# A nanobody on the N-terminal domain of a mycobacterial acyl-CoA dehydrogenase

The surface covered here is mostly helical, with one loop at its edge. Small and greasy side chains (alanine, leucine, methionine, phenylalanine) form its middle, while acidic residues and a few basic ones surround them. A binder therefore has to fill shallow greasy ground and also satisfy charges. The target is the N-terminal domain of an acyl-CoA dehydrogenase from Mycobacteriaceae, a family of flavoenzymes that oxidize fatty acyl-CoA. The binder is a nanobody, a single antibody domain that makes contact largely through three loops, CDR1 to CDR3.

All structures and binding effects described here are computed; none has been measured.

Target sequence: MDRFELRRLDYSLTEDHTALQNAYRQFFKAHCPIETVRAAEPSGFDKNLWERLCAMGATTMAVPESWGGDGATLVDLTLVAEEIGRSLAPVPWIDHVCAARLLARLGAVEADVVSGKQLAALDVQVESGTGARLIPSGSIADQIVVRDRESVVQLTFATRPAKVDNIGRLPMAWVDPAAADTRTVLADGRMGRGITDARLTSGGC

Starting nanobody sequence: QVQLVETGGGLVQPGGSLRLSCTASGFASGSSVKTWYRQAPGKQRELVAVIVGEESIPNYTDSVRGRFTISRDNTKNMVYLQMNSLKPEDTAVYYCNVRFSDSWGQGTQVTVSS

Here is the predicted structure of the unmutated complex.
């Protein structure tokens, strides 16, 4: 590697990274003005903005190609996350992407989750615990992935849990696994622990 | 398996126009980023144009801005590059791609010569 290549690596976003960043920056400038952010404060979620963001492929890009995604790198995902933050966009993209990637690793990701037509949320905190837990996207998620003792389970609710007040204006809710209408075990015992531990060490989310 | 087929290249005089087409198949419609690249003889492949979604403003390398237009038709999984005011410097093999894919088509030759 010559001196020019070493210096370039020291400062590098490639032209491809910059093009991606500019596309999302322009998207949020056009579709997420401050009025949109303010209008979304009561619920913490703007469904129309979310649908437009998904039509950009923002959720699909985060999922491995083997599951119908684009297999974007963590650098690519970080660039999109930065533009979401810059615009204060009231969309649960980070939470959804983390859930979708965990579901993909567990072999349980659905096409509607990849596309963002169904919202996923997750809480796979440190093991143990069977009670209600506070989940950042809990009032809007269609499916919620939690750790329940030694298992990782997928929950659905016929009536979504009610949003709780919070400083961040997030669509947070208390989610009680015992109150779920459906409960599906995605991983059990050592498999469940190993997968959640690997997520923390892999840097996925 | 993603398969990419580029068409629409040819020989054209300076100042002329061409419209390139790209079909992607073997793919659920999930890619968020469609691109055109080009490679001139003896040079590395370079980015020409990017379109991320139907509602995004496309991005272009400076040398083609104002002359080339990228567009997409997601129902047909097609990507287009309208090239106007062509210059000899635009002579290259043109490739479409999905930004994150390792698959490449054979490309389509564009030659701008008097």
């Amino acid at each position: 590697m010559d001196r020019f290549e070493l210096r370039r690596l020291d400062y590098s976003l490639t032209e491809d990274h910059t093009a991606l960043q500019n596309a999302y920056r322009q998207f949020f400038k056009a579709h997420c003005p401050i009025e949109t952010v303010r209008a979304a404060e009561p619920s913490g979620f703007d469904k129309n903005l979310w649908e437009r963001l998904c039509a950009m492929g923002a959720t699909t890009m985060a999922v491995p190609e083997s599951w119908g995604g684009d297999g974007a790198t963590l650098v690519d995902l970080t660039l999109v996350a930065e533009e979401i933050g810059r615009s204060l966009a009231p969309v649960p993209w980070i939470d959804h992407v983390c859930a979708a990637r965990l579901l993909a690793r567990l072999g349980a990701v659905e096409a509607d989750v990849v596309s963002g037509k169904q919202l996923a949320a997750l809480d796979v905190q440190v093991e143990s615990g069977t009670g209600a837990r506070l989940i950042p996207s809990g009032s809007i998620a269609d499916q919620i992935v939690v750790r329940d003792r030694e298992s990782v389970v997928q929950l659905t609710f016929a009536t979504r849990p009610a949003k709780v007040d919070n400083i961040g204006r997030l669509p947070m809710a208390w989610v009680d696994p015992a109150a779920a209408d459906t409960r599906t075990v995605l991983a059990d015992g050592r498999m469940g622990r190993g997968i959640t531990d690997a997520r923390l060490t892999s840097g996925g989310c | 398996q993603v398969q990419l087929v580029e068409t629409g290249g040819g020989l054209v005089q300076p100042g002329g126009s061409l419209r390139l087409s790209c079909t992607a198949s073997g793919f659920a419609s999930g890619s968020s980023v469609k691109t055109w690249y080009r490679q001139a003889p003896g040079k590395q492949r370079e980015l020409v144009a990017v379109i991320v979604g139907e509602e995004s403003i496309p991005n272009y390398t400076d040398s083609v801005r104002g002359r080339f237009t990228i567009s997409r038709d997601n129902t047909k999984n097609m990507v287009y590059l309208q090239m106007n005011s062509l210059k000899p410097e635009d002579t290259a093999v043109y490739y479409c791609n999905v930004r994150f894919s390792d698959s490449w088509g054979q490309g389509t030759q564009v030659t701008v010569s008097s």

Residues are numbered sequentially along each chain, not by an antibody scheme. In the starting model, CDR3 supplies Arg99, which pairs with target Asp16 and Asp76, and Phe100, which lies against Met61, Asp70, Ala72 and Asp76. Ser32 in CDR1 hydrogen-bonds to Asp70. In CDR2, Val50 and Val52 cover the greasy middle and Glu55 pairs with Arg52 and His31. Each design below changes the parent sequence, meaning the best one so far.

## 1. Ser31 to Asn

On the parent sequence, Ser31 to Asn is computed to be neutral. Position 31 is in CDR1, where the serine only grazes target Thr60 and Asp70. The asparagine side chain reaches further, hydrogen-bonding to the backbone of Cys54 and resting on Gly57. The new polar contact may simply repay the cost of burying a larger polar group. The parent sequence keeps Ser31.

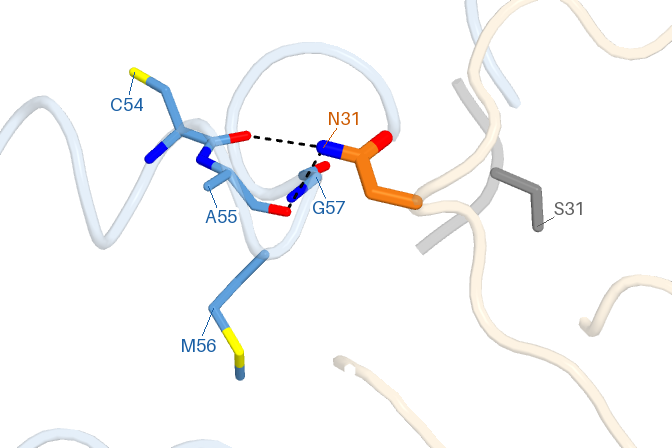
Ser31 to Asn, with the old side chain in gray, the new one in orange and target residues Cys54, Ala55, Met56 and Gly57 in blue. Each close-up shows one of several predicted models, with close polar atoms joined by dashes; the discussion ignores those that don't recur across predictions.

## 2. Gly30 to Phe and Val50 to Pro

Together, Gly30 to Phe and Val50 to Pro are computed to be strongly unfavorable. Gly30, in CDR1, has no lasting contact with the target, whereas Val50, in CDR2, sits against Ala19. With both mutations, the model no longer places the binder convincingly, so no new contacts can be read. Proline is rigid and may disturb the loop, but this pair cannot show which mutation does the damage. The parent sequence is unchanged.

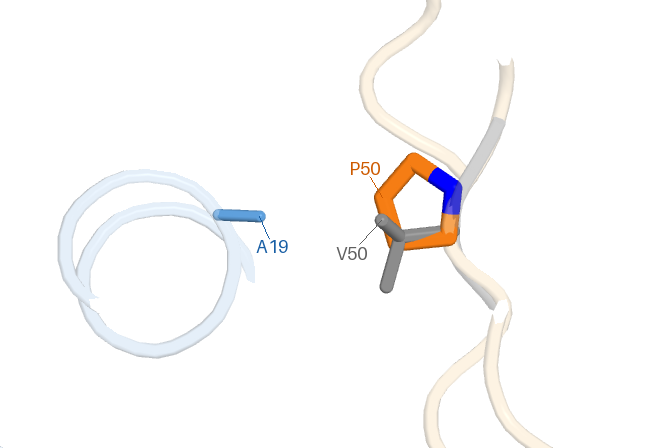
Val50 to Pro beside target residue Ala19.

## 3. Gly30 to Tyr

Gly30 to Tyr, made alone, is computed to be neutral. Neither the glycine nor the tyrosine holds a steady contact with the target, which fits the absence of any effect: the ring probably stays outside the interface. A large aromatic side chain is thus tolerated at position 30. That casts some suspicion on Pro50 in the previous design, though phenylalanine itself has not been tried alone. Gly30 stays.

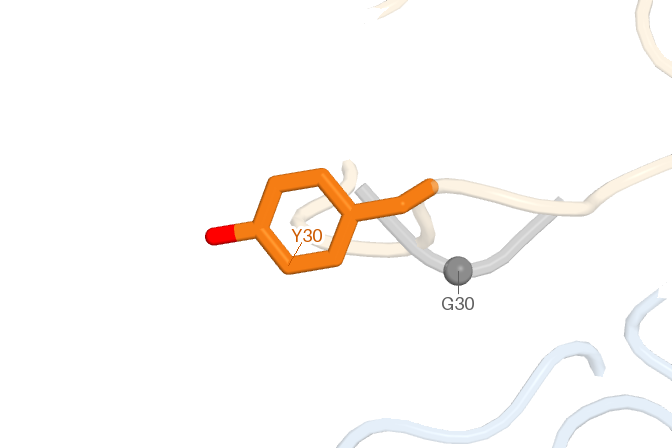
Gly30 to Tyr, where no target residue is close enough to be drawn.

## 4. Phe100 to Leu

Phe100 to Leu is computed to be unfavorable. Phe100 is in CDR3, and its ring covers target Met61, Asp70, Ala72 and Asp76. With leucine, the model gives no reliable placement, so the replacement contacts are unknown. The likely reason is size: leucine is greasy too, but it lacks the broad, flat ring that spans this patch. The parent sequence retains Phe100.

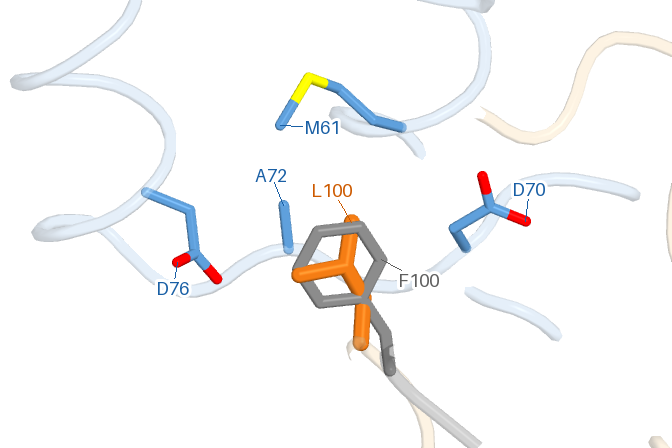
Phe100 to Leu beside target residues Met61, Asp70, Ala72 and Asp76.

## 5. Arg99 to Met

Arg99 to Met is computed to be favorable, and it is carried forward. In CDR3, the arginine has a salt bridge with target Asp76 and a hydrogen bond to the backbone of Asp16. Methionine gives up both and lies against Met61, Asp70, Ala72 and Asp76 instead. Its neighbor Phe100 moves onto Asp16 and leaves Met61 and Asp70, while Ser32 loses its hydrogen bond to Asp70. On contacts alone, this looks like a poor exchange. One possible reason for the gain is that methionine, being uncharged, does not have to shed water as arginine does.

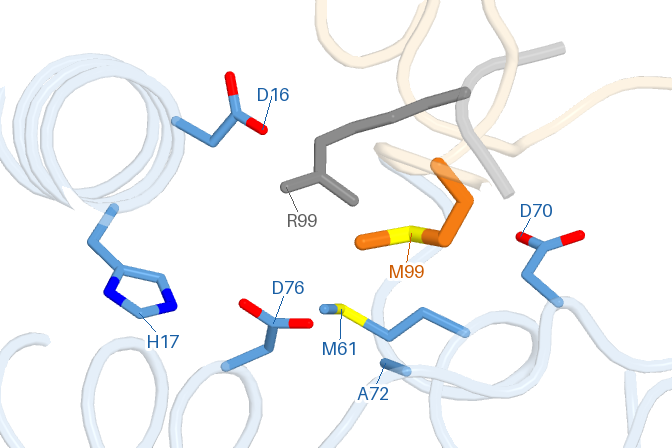
Arg99 to Met beside target residues Asp16, His17, Met61, Asp70, Ala72 and Asp76.

## 6. Ile57 to Val

For Ile57 to Val, the effect is computed to be neutral. Position 57 is at the far end of CDR2, and in this parent both side chains merely brush target Gln26. Removing one carbon from a greasy side chain that is hardly engaged should matter little. Ile57 remains in the parent sequence.

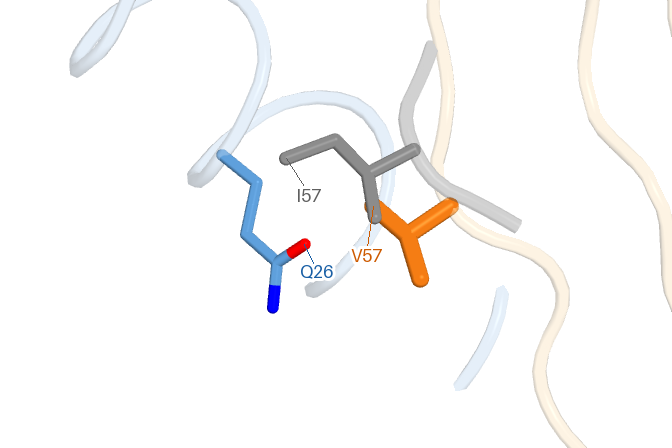
Ile57 to Val beside target residue Gln26.

## 7. Glu54 to Leu

Glu54 to Leu is computed to be favorable and joins the parent sequence. The glutamate, in CDR2, makes no steady contact. Leucine lies on target Ala55, and the two residues also hydrogen-bond backbone to backbone. Nearby, Ile57 now reaches Phe27 and Met56. There are costs as well: Val52 leaves Tyr24, Ser56 leaves Met56, Met99 leaves Met61, and the binder's Glu46 comes close to the like-charged Glu15. A greasy side chain probably suits the small, nonpolar Ala55 better than a charged one does.

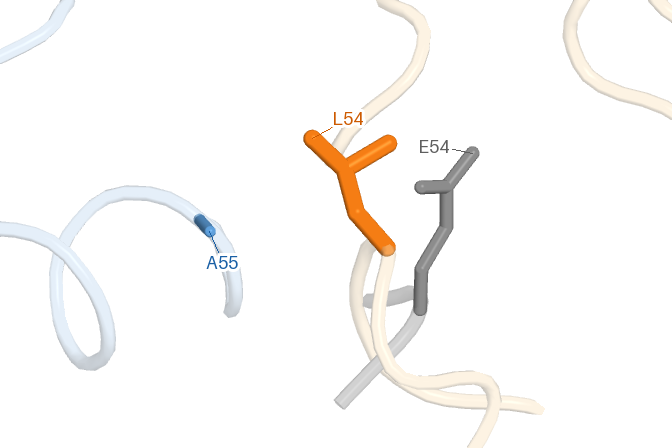
Glu54 to Leu beside target residue Ala55.

## 8. Ser32 to Gly

Ser32 to Gly is computed to be strongly unfavorable. In this parent, the CDR1 serine touches target Asp70 only lightly, and glycine does the same. The contacts therefore do not account for so large an effect. Glycine does make a backbone more flexible, so a less well-held loop is one possibility. Ser32 is kept.

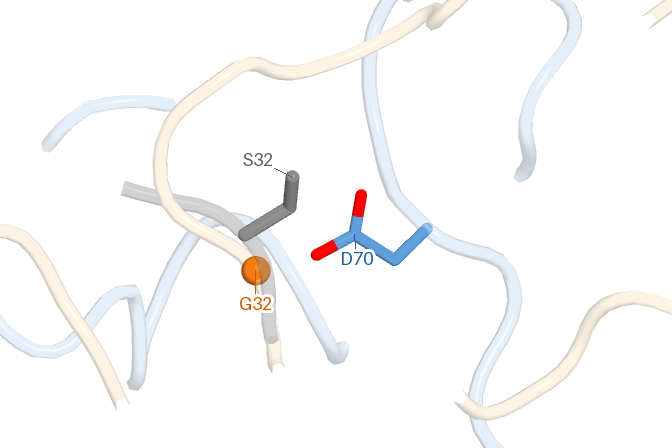
Ser32 to Gly beside target residue Asp70.

## 9. Ser31 to Thr

Ser31 to Thr is computed to be favorable, so Thr31 enters the parent sequence. The serine grazes target Cys54, Ala55, Met56, Gly57 and Thr60 without settling on any of them. Threonine rests firmly on Ala55 and Gly57. It keeps the hydroxyl and adds one methyl group, which probably provides the extra packing at little polar cost.

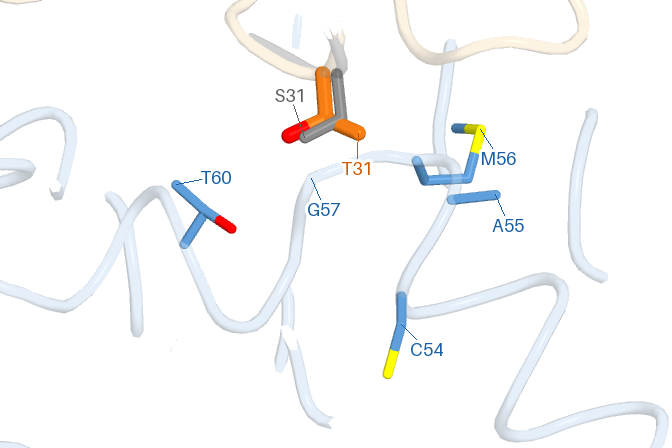
Ser31 to Thr beside target residues Cys54, Ala55, Met56, Gly57 and Thr60.

## 10. Ser32 to Arg and Val50 to Phe

As a pair, Ser32 to Arg and Val50 to Phe are computed to be neutral. Arg32 forms a salt bridge with target Glu65 and hydrogen-bonds to the backbone of Asp70, replacing the serine's hydrogen bond to Asp70. Phe50 stays on Ala19, just as Val50 does. Elsewhere, Phe100 gains Leu20 and Glu46 moves away from Glu15, but Tyr37 no longer lies on Asp16 and Glu55 loses its hydrogen bond to His31. Gains and losses may cancel, and the two mutations cannot be judged separately. Neither is carried forward.

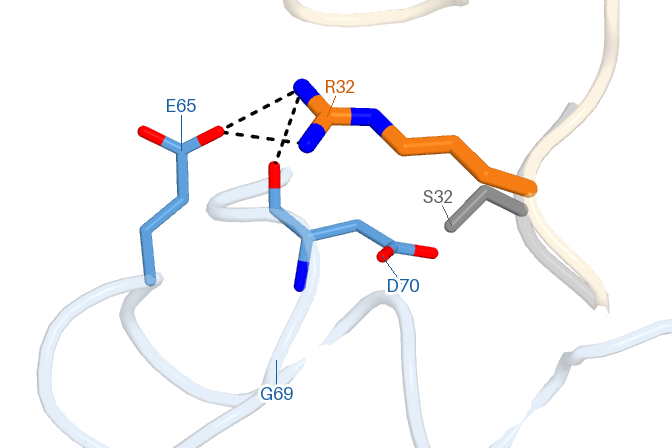
Ser32 to Arg beside target residues Glu65, Gly69 and Asp70.

## 11. Lys34 to Arg and Pro58 to Ala

Lys34 to Arg and Pro58 to Ala, made together, are computed to be favorable, and both are carried forward. The contacts offer no explanation. Position 34, in CDR1, has no steady contact with either side chain, and position 58, in CDR2, only skims target Gln26 before and after. The first mutation keeps the positive charge, while the second removes a rigid proline, which might let the loop settle better. Which of them helps remains open.

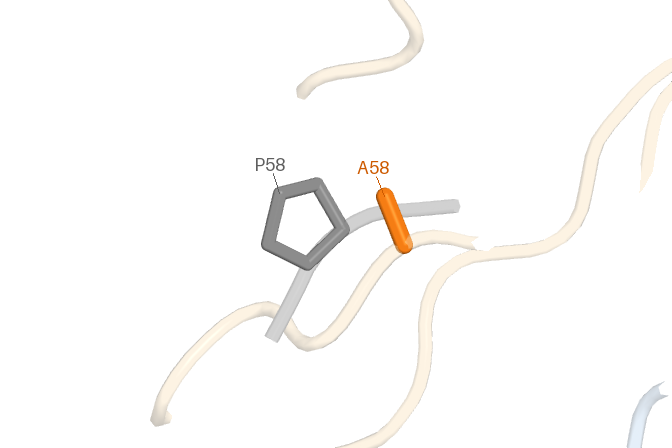
Pro58 to Ala, where no target residue is close enough to be drawn.

## 12. Thr31 to Ile

Thr31 to Ile is computed to be unfavorable. Thr31 rests on target Ala55 and Gly57, but isoleucine has no steady contact there, and Glu55 also stops packing on His31. Isoleucine is branched like threonine but is larger and has no hydroxyl. Either difference could make it a poorer fit for this spot. The parent sequence keeps Thr31.

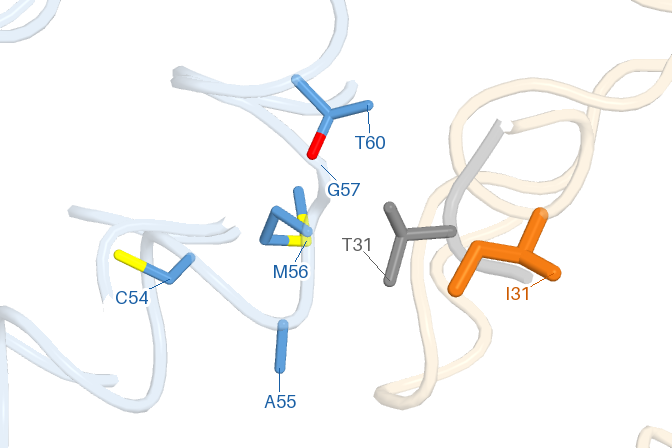
Thr31 to Ile beside target residues Cys54, Ala55, Met56, Gly57 and Thr60.

## 13. Val52 to Trp and Ile57 to Leu

Val52 to Trp and Ile57 to Leu are together computed to be unfavorable. Both positions are in CDR2. Trp52 covers more of the target than valine does, adding Ala19 and Leu20 to Ala23 and Met56. Leu57, however, keeps only Met56, where Ile57 also reaches Ala23, Gln26 and Phe27. The whole binder shifts: Val50 leaves Ala19, Glu55 loses its hydrogen bond to His31, and Thr31 trades Gly57 for a hydrogen bond to Thr60. The bulky tryptophan may be what pushes the binder aside, but the pair does not prove it. Val52 and Ile57 stay.

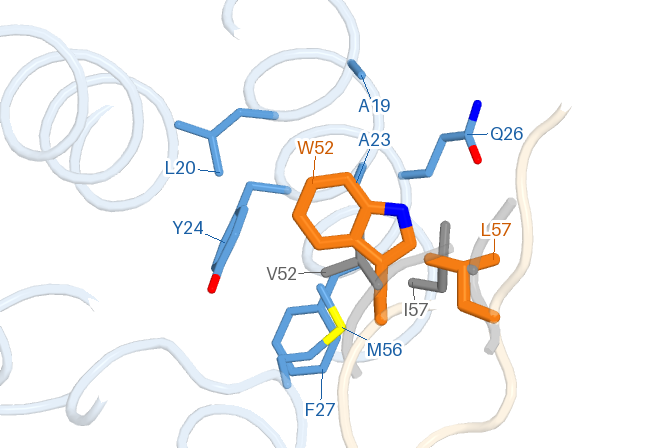
Val52 to Trp and Ile57 to Leu beside target residues Ala19, Leu20, Ala23, Tyr24, Gln26, Phe27 and Met56.

## 14. Ser32 to Gly and Gly53 to Ser

The combination of Ser32 to Gly and Gly53 to Ser is computed to be strongly unfavorable. In this parent, Ser32 hydrogen-bonds to target Asp70, while Gly53, in CDR2, just grazes Ala55 and Met56. The model finds no dependable placement for the double mutant. Glycine has no side chain with which to keep the bond to Asp70, and Ser32 to Gly is also strongly unfavorable alone in design 8. The share due to Ser53 is unknown. Both original residues are kept.

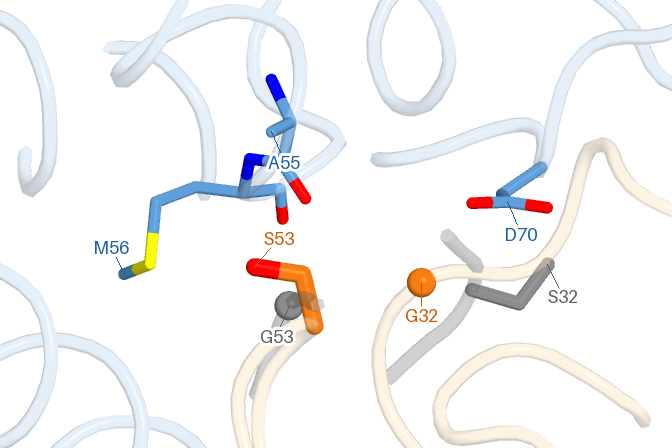
Ser32 to Gly and Gly53 to Ser beside target residues Ala55, Met56 and Asp70.

## 15. Met99 to Phe

Met99 to Phe is computed to be unfavorable. Methionine lies on target Asp16 and Leu20, and phenylalanine lies on the same two residues, so the contacts do not separate them. The rigid ring may simply fit less comfortably than the flexible methionine chain. Met99 stays.

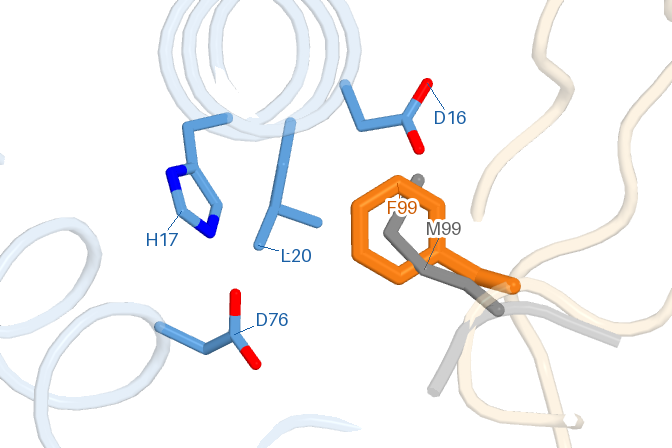
Met99 to Phe beside target residues Asp16, His17, Leu20 and Asp76.

## The final design

The best sequence is the parent left by design 11. It carries Ser31 to Thr, Lys34 to Arg, Glu54 to Leu, Pro58 to Ala and Arg99 to Met, and is computed to be far more favorable than the starting nanobody.

Final nanobody sequence: QVQLVETGGGLVQPGGSLRLSCTASGFASGTSVRTWYRQAPGKQRELVAVIVGLESIANYTDSVRGRFTISRDNTKNMVYLQMNSLKPEDTAVYYCNVMFSDSWGQGTQVTVSS

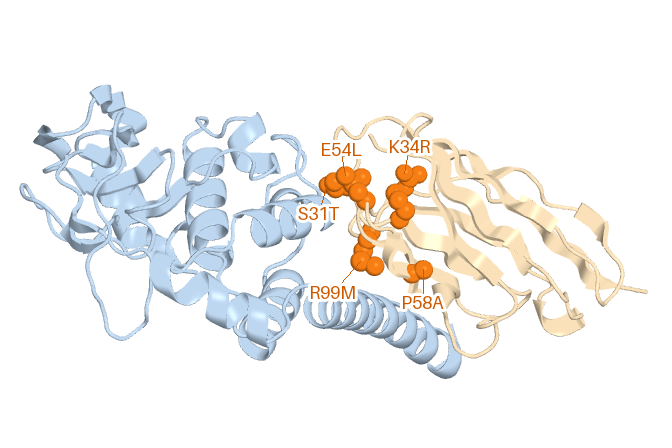
The whole final complex, with the target in pale blue, the binder in pale orange and the side chains that differ from the start as orange spheres.

## What this target wants from a binder

The predictions favor a mostly greasy center with a few well-placed polar contacts. In CDR3, position 100 favors phenylalanine over leucine, as a broad cover for Leu20, Met61, Ala72 and the neighboring aspartates. Position 99 favors methionine over both arginine and phenylalanine, so neither a charge match nor an aromatic ring is the better choice there.

In CDR2, leucine at 54 suits Ala55 better than glutamate does. Val50, Val52 and Ile57 fill the ground around Ala19, Ala23, Phe27 and Met56. Valine at 57 was neutral in an earlier parent, where that position was hardly engaged. Proline at 50 and tryptophan at 52 are doubtful, but each was tried only alongside another mutation.

In CDR1, position 31 favors threonine, which is small with both a methyl and a hydroxyl group; asparagine brought no gain over serine, and isoleucine was worse than threonine. Position 32 should not be glycine. Serine serves well there, and arginine is tolerated at least when paired with Phe50.

Tyr37 on Asp16, Leu47 on Glu15, and Glu55 with Arg52 and His31 complete the modelled interface. None of these three was varied, so their importance is inferred from contacts alone.